# A nanobody against a helical face of a streptococcal ABC transporter

The target is an ABC transporter from Streptococcus, or possibly one domain of it: MIEDVIDAINGLIYLIEKFKINGLQVQVDYLKHLEQELRENSVPDLTTRQKMTIYNQLFPPRGGLSDINYWTNDFESRKQINEQLNTLKTVISDYLLLD

The starting nanobody is: EVQLVESGGRLVRTGGSLRLSCAASGRTSAILVMGWFRQAPGKEREVVAAIDTVDGGTWHADFVKGRFTISRDNAKNTVYLQMNSLKPEDTAVYYCAAGVPTPSGFRYSYWGQGTQVTVSS

The two are predicted to dock like this:
Amino acid sequence: MIEDVIDAINGLIYLIEKFKINGLQVQVDYLKHLEQELRENSVPDLTTRQKMTIYNQLFPPRGGLSDINYWTNDFESRKQINEQLNTLKTVISDYLLLD
Amino acid sequence: EVQLVESGGRLVRTGGSLRLSCAASGRTSAILVMGWFRQAPGKEREVVAAIDTVDGGTWHADFVKGRFTISRDNAKNTVYLQMNSLKPEDTAVYYCAAGVPTPSGFRYSYWGQGTQVTVSS
């Protein structure tokens, strides 16, 4: 659902900024761009080509959201935050790869 | 998909206490904020309290400050609203909601069906 994707974008940006996860400014910019596209009256939905272009920027073979990970000494916090990061990024990738 | 189920609403006397529960299931790692809202007959729905599921930070509306407390269990899938010193004006349907922080506030995309709280004189 588009609302779930918008939630995932906002949630992912929140976590990246809150925990100061480095090296993702390009991806954060693309996430903000994607949210704007989804919130504006863009009907019909993004094309397969548009989705793949955004996907390749967000999820490059190395780096980007593909490798997103948060390190902290506290195991429970590390586990929880990484589960949230992985869940949120998966909502976004599933949307972009679905056609 | 996230499902929210409230429980605990019932009739209580003025000055009494009540604890509401909200169990979340499904893709719960996508939830970064949970909150309680209420709606009295003929009135607009209003936020009562919220909790950030990431750092545990809480917020309570001024009209319930010192009387109601939002909390979350260790498993992080259930939130509670402890309601003390209840007044007739607290009579409402109480809703659990879940979502994410945004730059302008919170975005609540998931809602429970509500649980009735009635406070009698």

The site spans two helical stretches of the target. One runs from acidic E3, D4 and D7, past tiny G11, to Y14, L15, K18 and F19. The other mixes polar Q80, Q84 and T87 with hydrophobic L88 and V91. All three of the nanobody's binding loops, CDR1, CDR2 and CDR3, reach this surface. Residues are numbered sequentially along each chain, without an antibody numbering scheme.

Both the structures and the changes in binding are computed by a model, not measured. Each variant is built on the best design so far, called the template, and compared with it. Replacements are always in the nanobody.

## CDR2 at the Y14 and K18 patch

D55->N removes the charge from a CDR2 aspartate that rests against target K18 and forms a salt bridge with it. The variant is a far poorer predicted binder, and the model cannot place it reliably. Asparagine is nearly the same size as aspartate, so the lost attraction to the lysine is the likely cause.

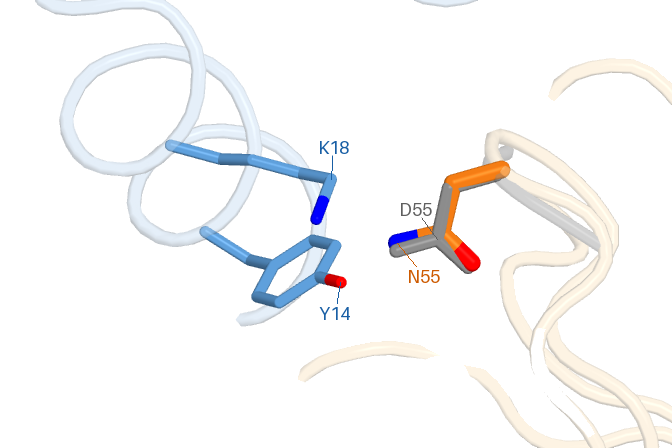
D55->N beside target Y14 and K18, with the variant laid onto the template's pose, the old side chain in gray, the new one in orange and target residues in blue. Throughout, dashed lines are the polar contacts of just the one model drawn; the text counts only contacts that most of the models share.

D52->N makes the same chemical change at a CDR2 residue that hydrogen-bonds to target Y14. The modelled interface deteriorates sharply, leaving no dependable pose. Asparagine can also hydrogen-bond to tyrosine, so that contact alone does not explain the result.

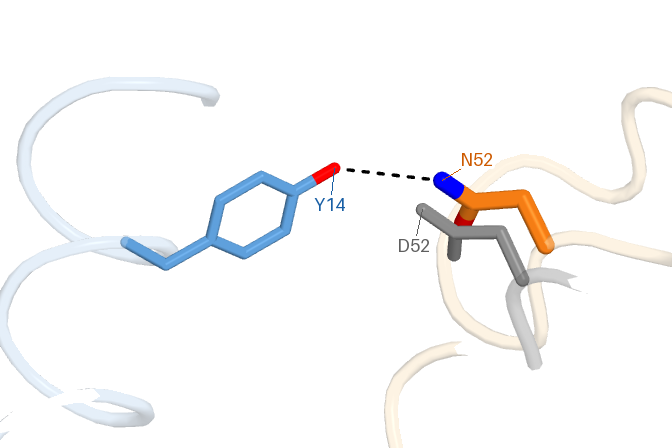
D52->N next to target Y14.

## CDR3 and CDR2 along the first helix

V100->I adds one carbon to a CDR3 valine lying against target D7 and G11. By the model, this variant is much less likely to bind, and its position on the target is uncertain. Glycine lets a partner come very close to the helix backbone, where there may be no room for a larger group.

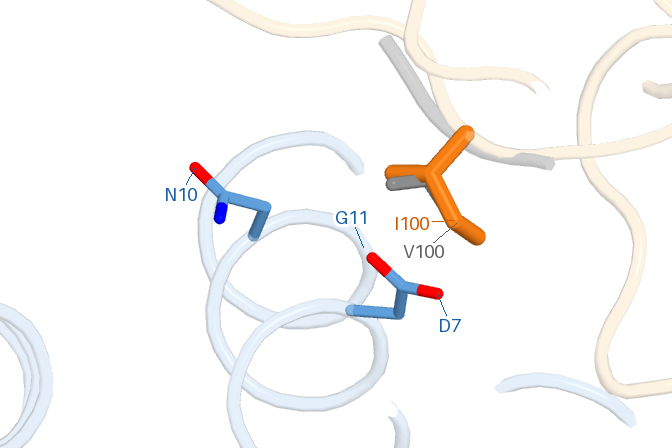
V100->I with target D7, N10 and G11.

F106->A removes an aromatic ring from CDR3, at a position with no consistent target contact. The result is a better predicted binder and becomes the template. Alanine makes no consistent contact either, so any benefit is presumably indirect, perhaps through how the loop settles.

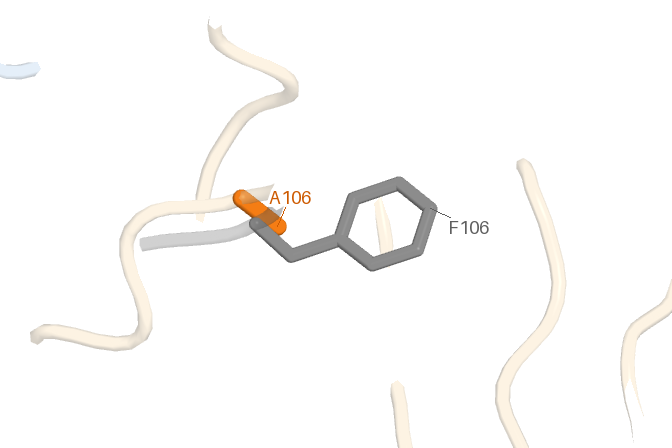
F106->A, with no target residue near enough to show.

V54->I enlarges the CDR2 side chain nestled against target L15, K18 and F19. The modelled interface deteriorates badly. Isoleucine touches the same residues, so the contacts offer no clear explanation, though the patch may be too snug for the extra carbon.

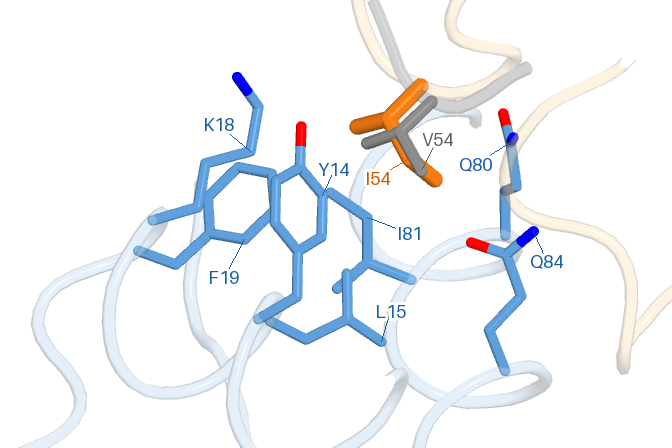
V54->I among target Y14, L15, K18, F19, Q80, I81 and Q84.

R107->A shortens a CDR3 arginine that forms salt bridges with target E3 and D7 and leans on I6, while sitting near the target's similarly charged R39. This is a far poorer predicted binder. Alanine only grazes target D7, suggesting that the salt bridges and packing outweigh any repulsion from R39.

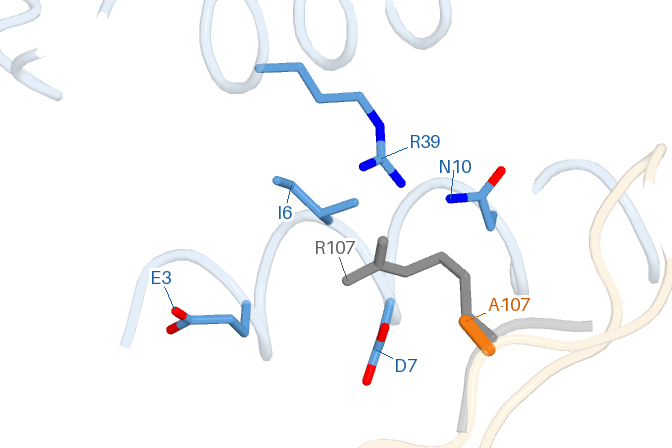
R107->A with target E3, I6, D7, N10 and R39.

## The three loops around the centre of the site

L32->M, D52->P and T102->I change one residue in each loop. In the template, L32 meets target G11, L15 and Q84, D52 hydrogen-bonds to target Y14, and T102 touches target N10. The combination is far less likely to bind, by the model, and no reliable pose emerges. Proline cannot make the side-chain hydrogen bond and may distort CDR2, but any of the three replacements could be responsible.

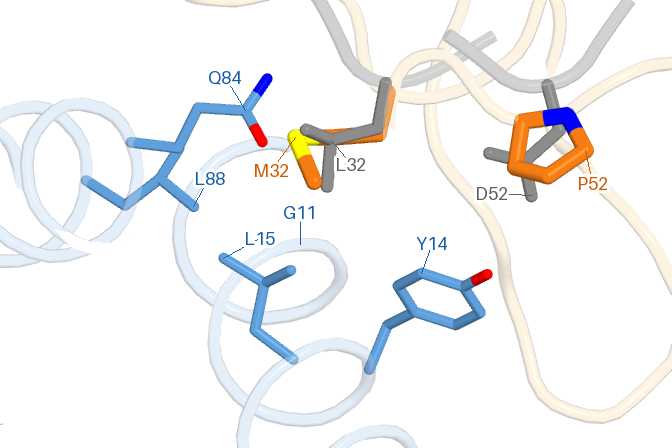
L32->M and D52->P with target G11, Y14, L15, Q84 and L88.

G57->E in CDR2 comes with S104->Y and A106->F in CDR3, enlarging three residues that have no regular contact with the target. The modelled interface deteriorates. None of the new side chains gains a lasting contact. Restoring F106 may undo the earlier benefit, although its effect cannot be separated from the other two.

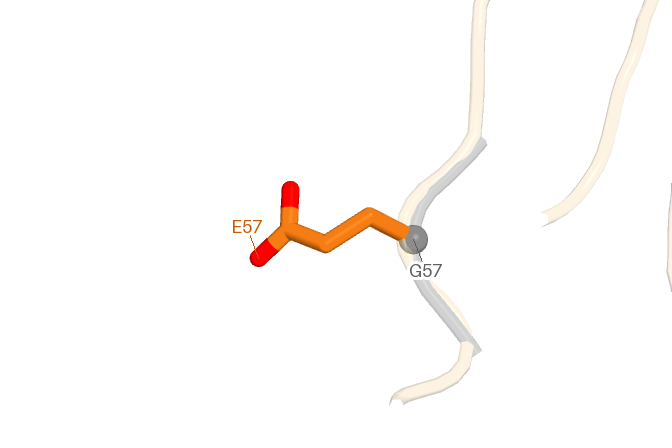
G57->E, with no target residue within drawing range.

P101->V replaces the CDR3 proline that lies against target Y14. The variant is a much poorer predicted binder, with no trustworthy placement. Valine is hydrophobic too, so the proline ring probably contributes something more, such as its shape or its restraint on the backbone.

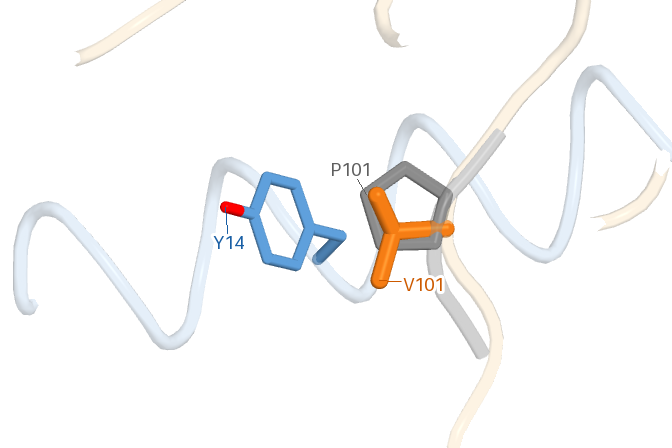
P101->V beside target Y14.

## CDR1 at the second helix, with CDR2 and CDR3

A30->M lengthens a CDR1 alanine that only brushes target T87 and L88. The modelled interface improves, and M30 joins A106 in the template. Methionine now rests against target T87, plausibly filling space that alanine leaves empty. Elsewhere, the nanobody's R107 is no longer close to target R39, which may also help.

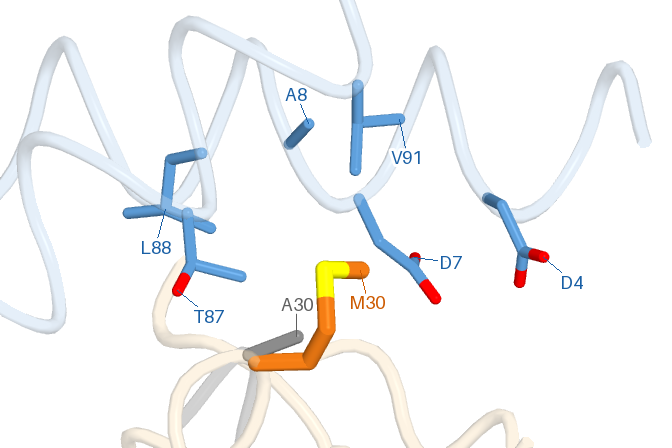
A30->M with target D4, D7, A8, T87, L88 and V91.

S29->G removes the neighbouring side chain, which sits against target Q84 and T87. By the model, the variant is about as likely to bind, and the template stays as it is. Glycine just skims target Q84, T87 and L88, but M30 now reaches target A8, L32 reaches target L88 and V54 reaches target Y14. These gains may offset the local loss.

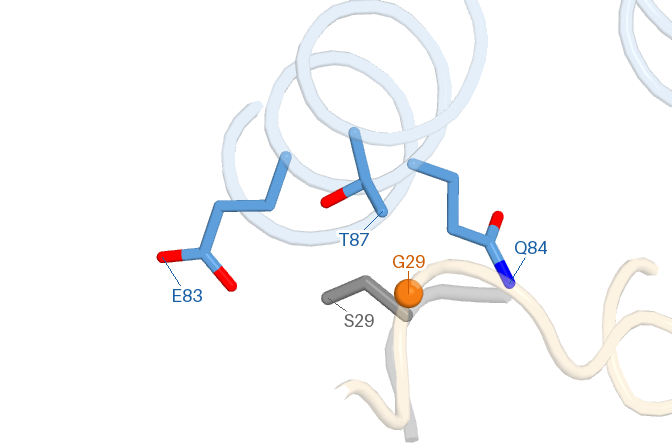
S29->G near target E83, Q84 and T87.

R27->A in CDR1 is combined with R107->N and S109->P in CDR3. R27 lies against target T87, R107 pairs with target E3 and D7 and touches I6, and S109 hydrogen-bonds to target D7. Together, the replacements give a far poorer predicted binder.

A27 loses regular contact, N107 is left with a hydrogen bond to target D7, and P109 hardly reaches that residue. The nanobody's Y110 also loses its hydrogen bond to target D4, and its V54 leaves target K18, though its D52 gains a salt bridge to that lysine. A disrupted hold on the acidic patch is a plausible cause, but no single replacement can be blamed.

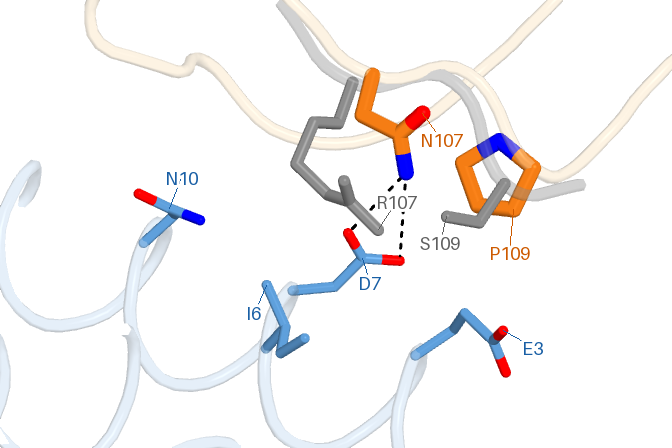
R107->N and S109->P with target E3, I6, D7 and N10.

T28->I and S29->G in CDR1 come with D52->N in CDR2. T28 has no consistent contact, S29 touches target Q84 and T87, and D52 hydrogen-bonds to target Y14. This variant is more likely to bind, by the model, and all three replacements enter the template.

I28 still has no lasting contact, while G29 lightly brushes target E83, Q84, T87 and L88. N52 keeps the hydrogen bond to target Y14, and the nanobody's V54 now touches that tyrosine too. Tried singly, S29->G makes little difference and D52->N gives a far poorer predicted binder, so their effects appear to depend on the surrounding sequence. The source of the gain is not isolated.

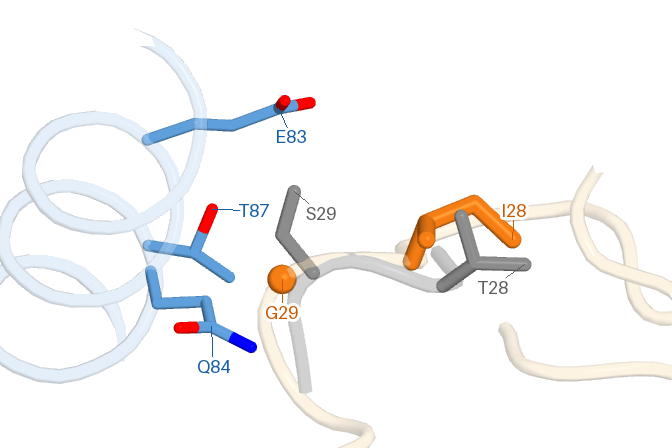
S29->G and T28->I near target E83, Q84 and T87.

## The acidic patch and the seam between the helices

R107->Y puts an aromatic ring in place of the arginine that bridges target E3 and D7 and touches I6. The modelled interface deteriorates greatly. Tyrosine hydrogen-bonds to target E3, but the salt bridges disappear, as does the contact between the nanobody's T102 and target N10. A neutral hydrogen bond seems a poor substitute for positive charge.

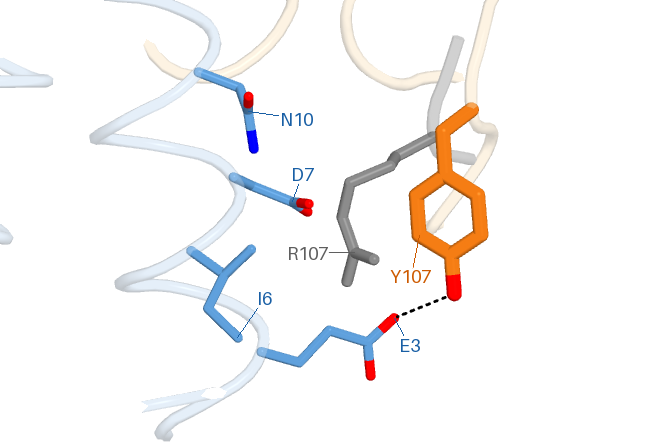
R107->Y with target E3, I6, D7 and N10.

L32->H changes the CDR1 leucine that spans both helices, touching target G11, L15 and Q84. The model finds this variant much less likely to bind and cannot settle on its position. Histidine's flat, polar ring probably fits this partly hydrophobic seam less well than leucine does.

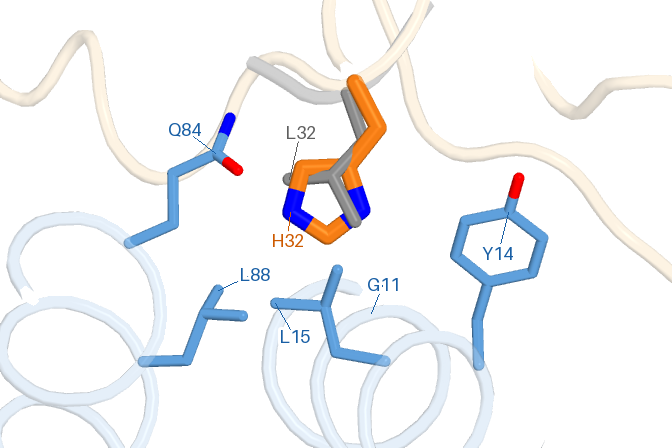
L32->H among target G11, Y14, L15, Q84 and L88.

S109->Y replaces the small CDR3 serine that hydrogen-bonds to target D7. A far poorer predicted binder results, without a convincing pose. Tyrosine keeps a hydroxyl but carries it much farther from the backbone, so it may overshoot the aspartate or crowd the interface.

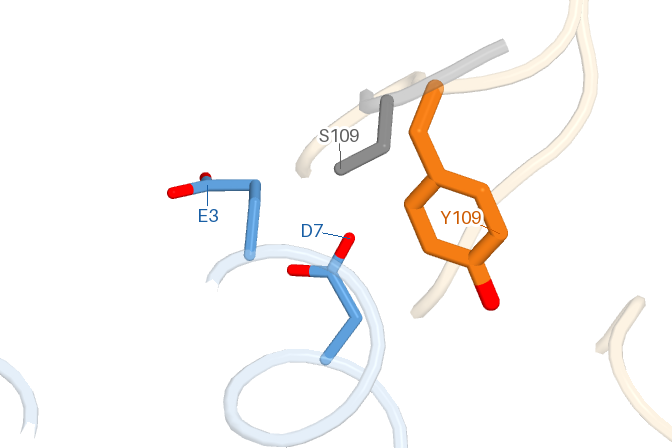
S109->Y beside target E3 and D7.

G29->S, M30->A and N52->D restore three starting residues. In this template, G29 skims the second helix, M30 reaches across target D4, A8, T87 and V91, and N52 hydrogen-bonds to target Y14. The modelled interface deteriorates steeply.

S29 again rests on target Q84 and T87, and D52 keeps the hydrogen bond, but A30 only grazes target T87 and L88. The backbone of the nanobody's I31 loses a hydrogen bond to target Q84, and its V54 leaves target Y14. Losing methionine's reach would fit the earlier single replacement at position 30, though all three reversions may contribute.

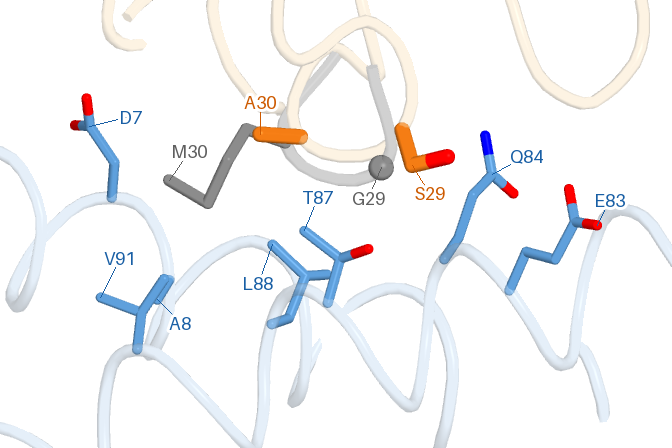
M30->A and G29->S with target D7, A8, E83, Q84, T87, L88 and V91.

R107->L sets a hydrophobic side chain where arginine pairs with target E3 and D7 and lies along I6. By the model, the variant is far less likely to bind. Leucine rests against target N10 instead. Like alanine and tyrosine, it cannot form the salt bridges, which points to a need for both charge and reach.

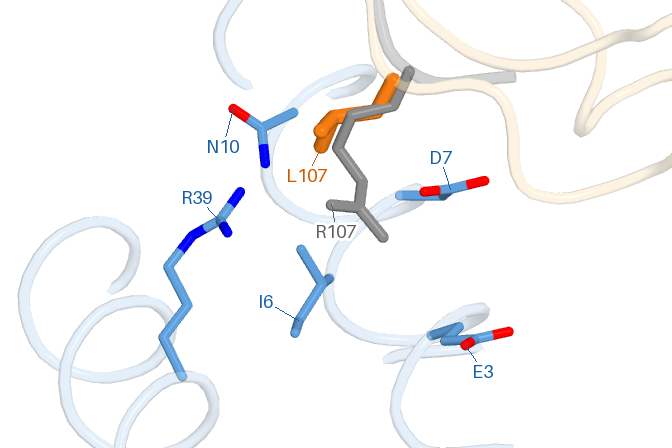
R107->L with target E3, I6, D7, N10 and R39.

L32->T puts a shorter, more polar residue in place of the leucine touching target G11, L15 and Q84. This is a much poorer predicted binder. Threonine contacts target Y14 instead. On the nanobody, V54 trades target Y14 and L15 for I81, T102 leaves target N10, and R107 approaches target R39 again. These scattered shifts suggest that leucine helps seat all three loops.

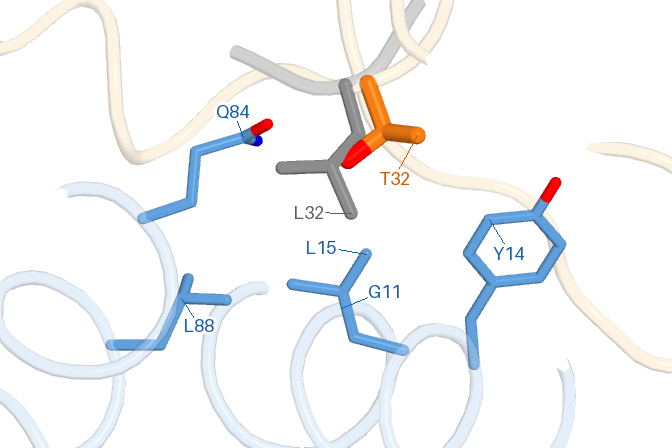
L32->T among target G11, Y14, L15, Q84 and L88.

## The whole interface

The best design overall carries T28->I, S29->G, A30->M, D52->N and F106->A: EVQLVESGGRLVRTGGSLRLSCAASGRIGMILVMGWFRQAPGKEREVVAAINTVDGGTWHADFVKGRFTISRDNAKNTVYLQMNSLKPEDTAVYYCAAGVPTPSGARYSYWGQGTQVTVSS

It is a far better predicted binder than the starting nanobody, and the model is confident in its interface.

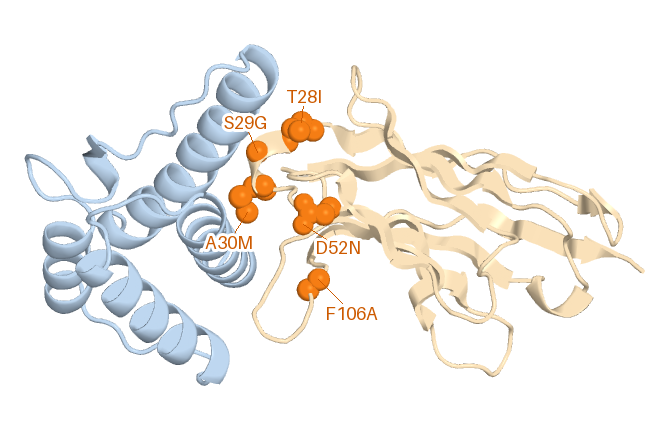
The final complex, with the target in pale blue, the nanobody in pale orange and side chains that differ from the start as orange spheres.

At the target's acidic patch, the predictions favor a long, positive side chain. The nanobody's R107 pairs with target E3 and D7, supported by hydrogen bonds from the small S109 to target D7 and from Y110 to target D4. Across the two helices, they favor hydrophobic reach from CDR1, with methionine at position 30 and leucine at 32.

Along the first helix, the model prefers compact packing: V100 over target G11, P101 against target Y14, and V54 in the patch around target L15 and F19. It also favors a negative charge at position 55, facing target K18, and a hydrogen-bond partner for target Y14 at position 52. Asparagine serves there in the final design, though not as a lone replacement in the starting one. Away from the contacts, alanine is preferred to phenylalanine at nanobody position 106.

On the nanobody, the predictions argue against neutralizing R107 or D55, putting a polar residue in place of L32, trading P101 for valine, or adding bulk at S109. At V54 and V100, even the single extra carbon of isoleucine is strongly disfavored.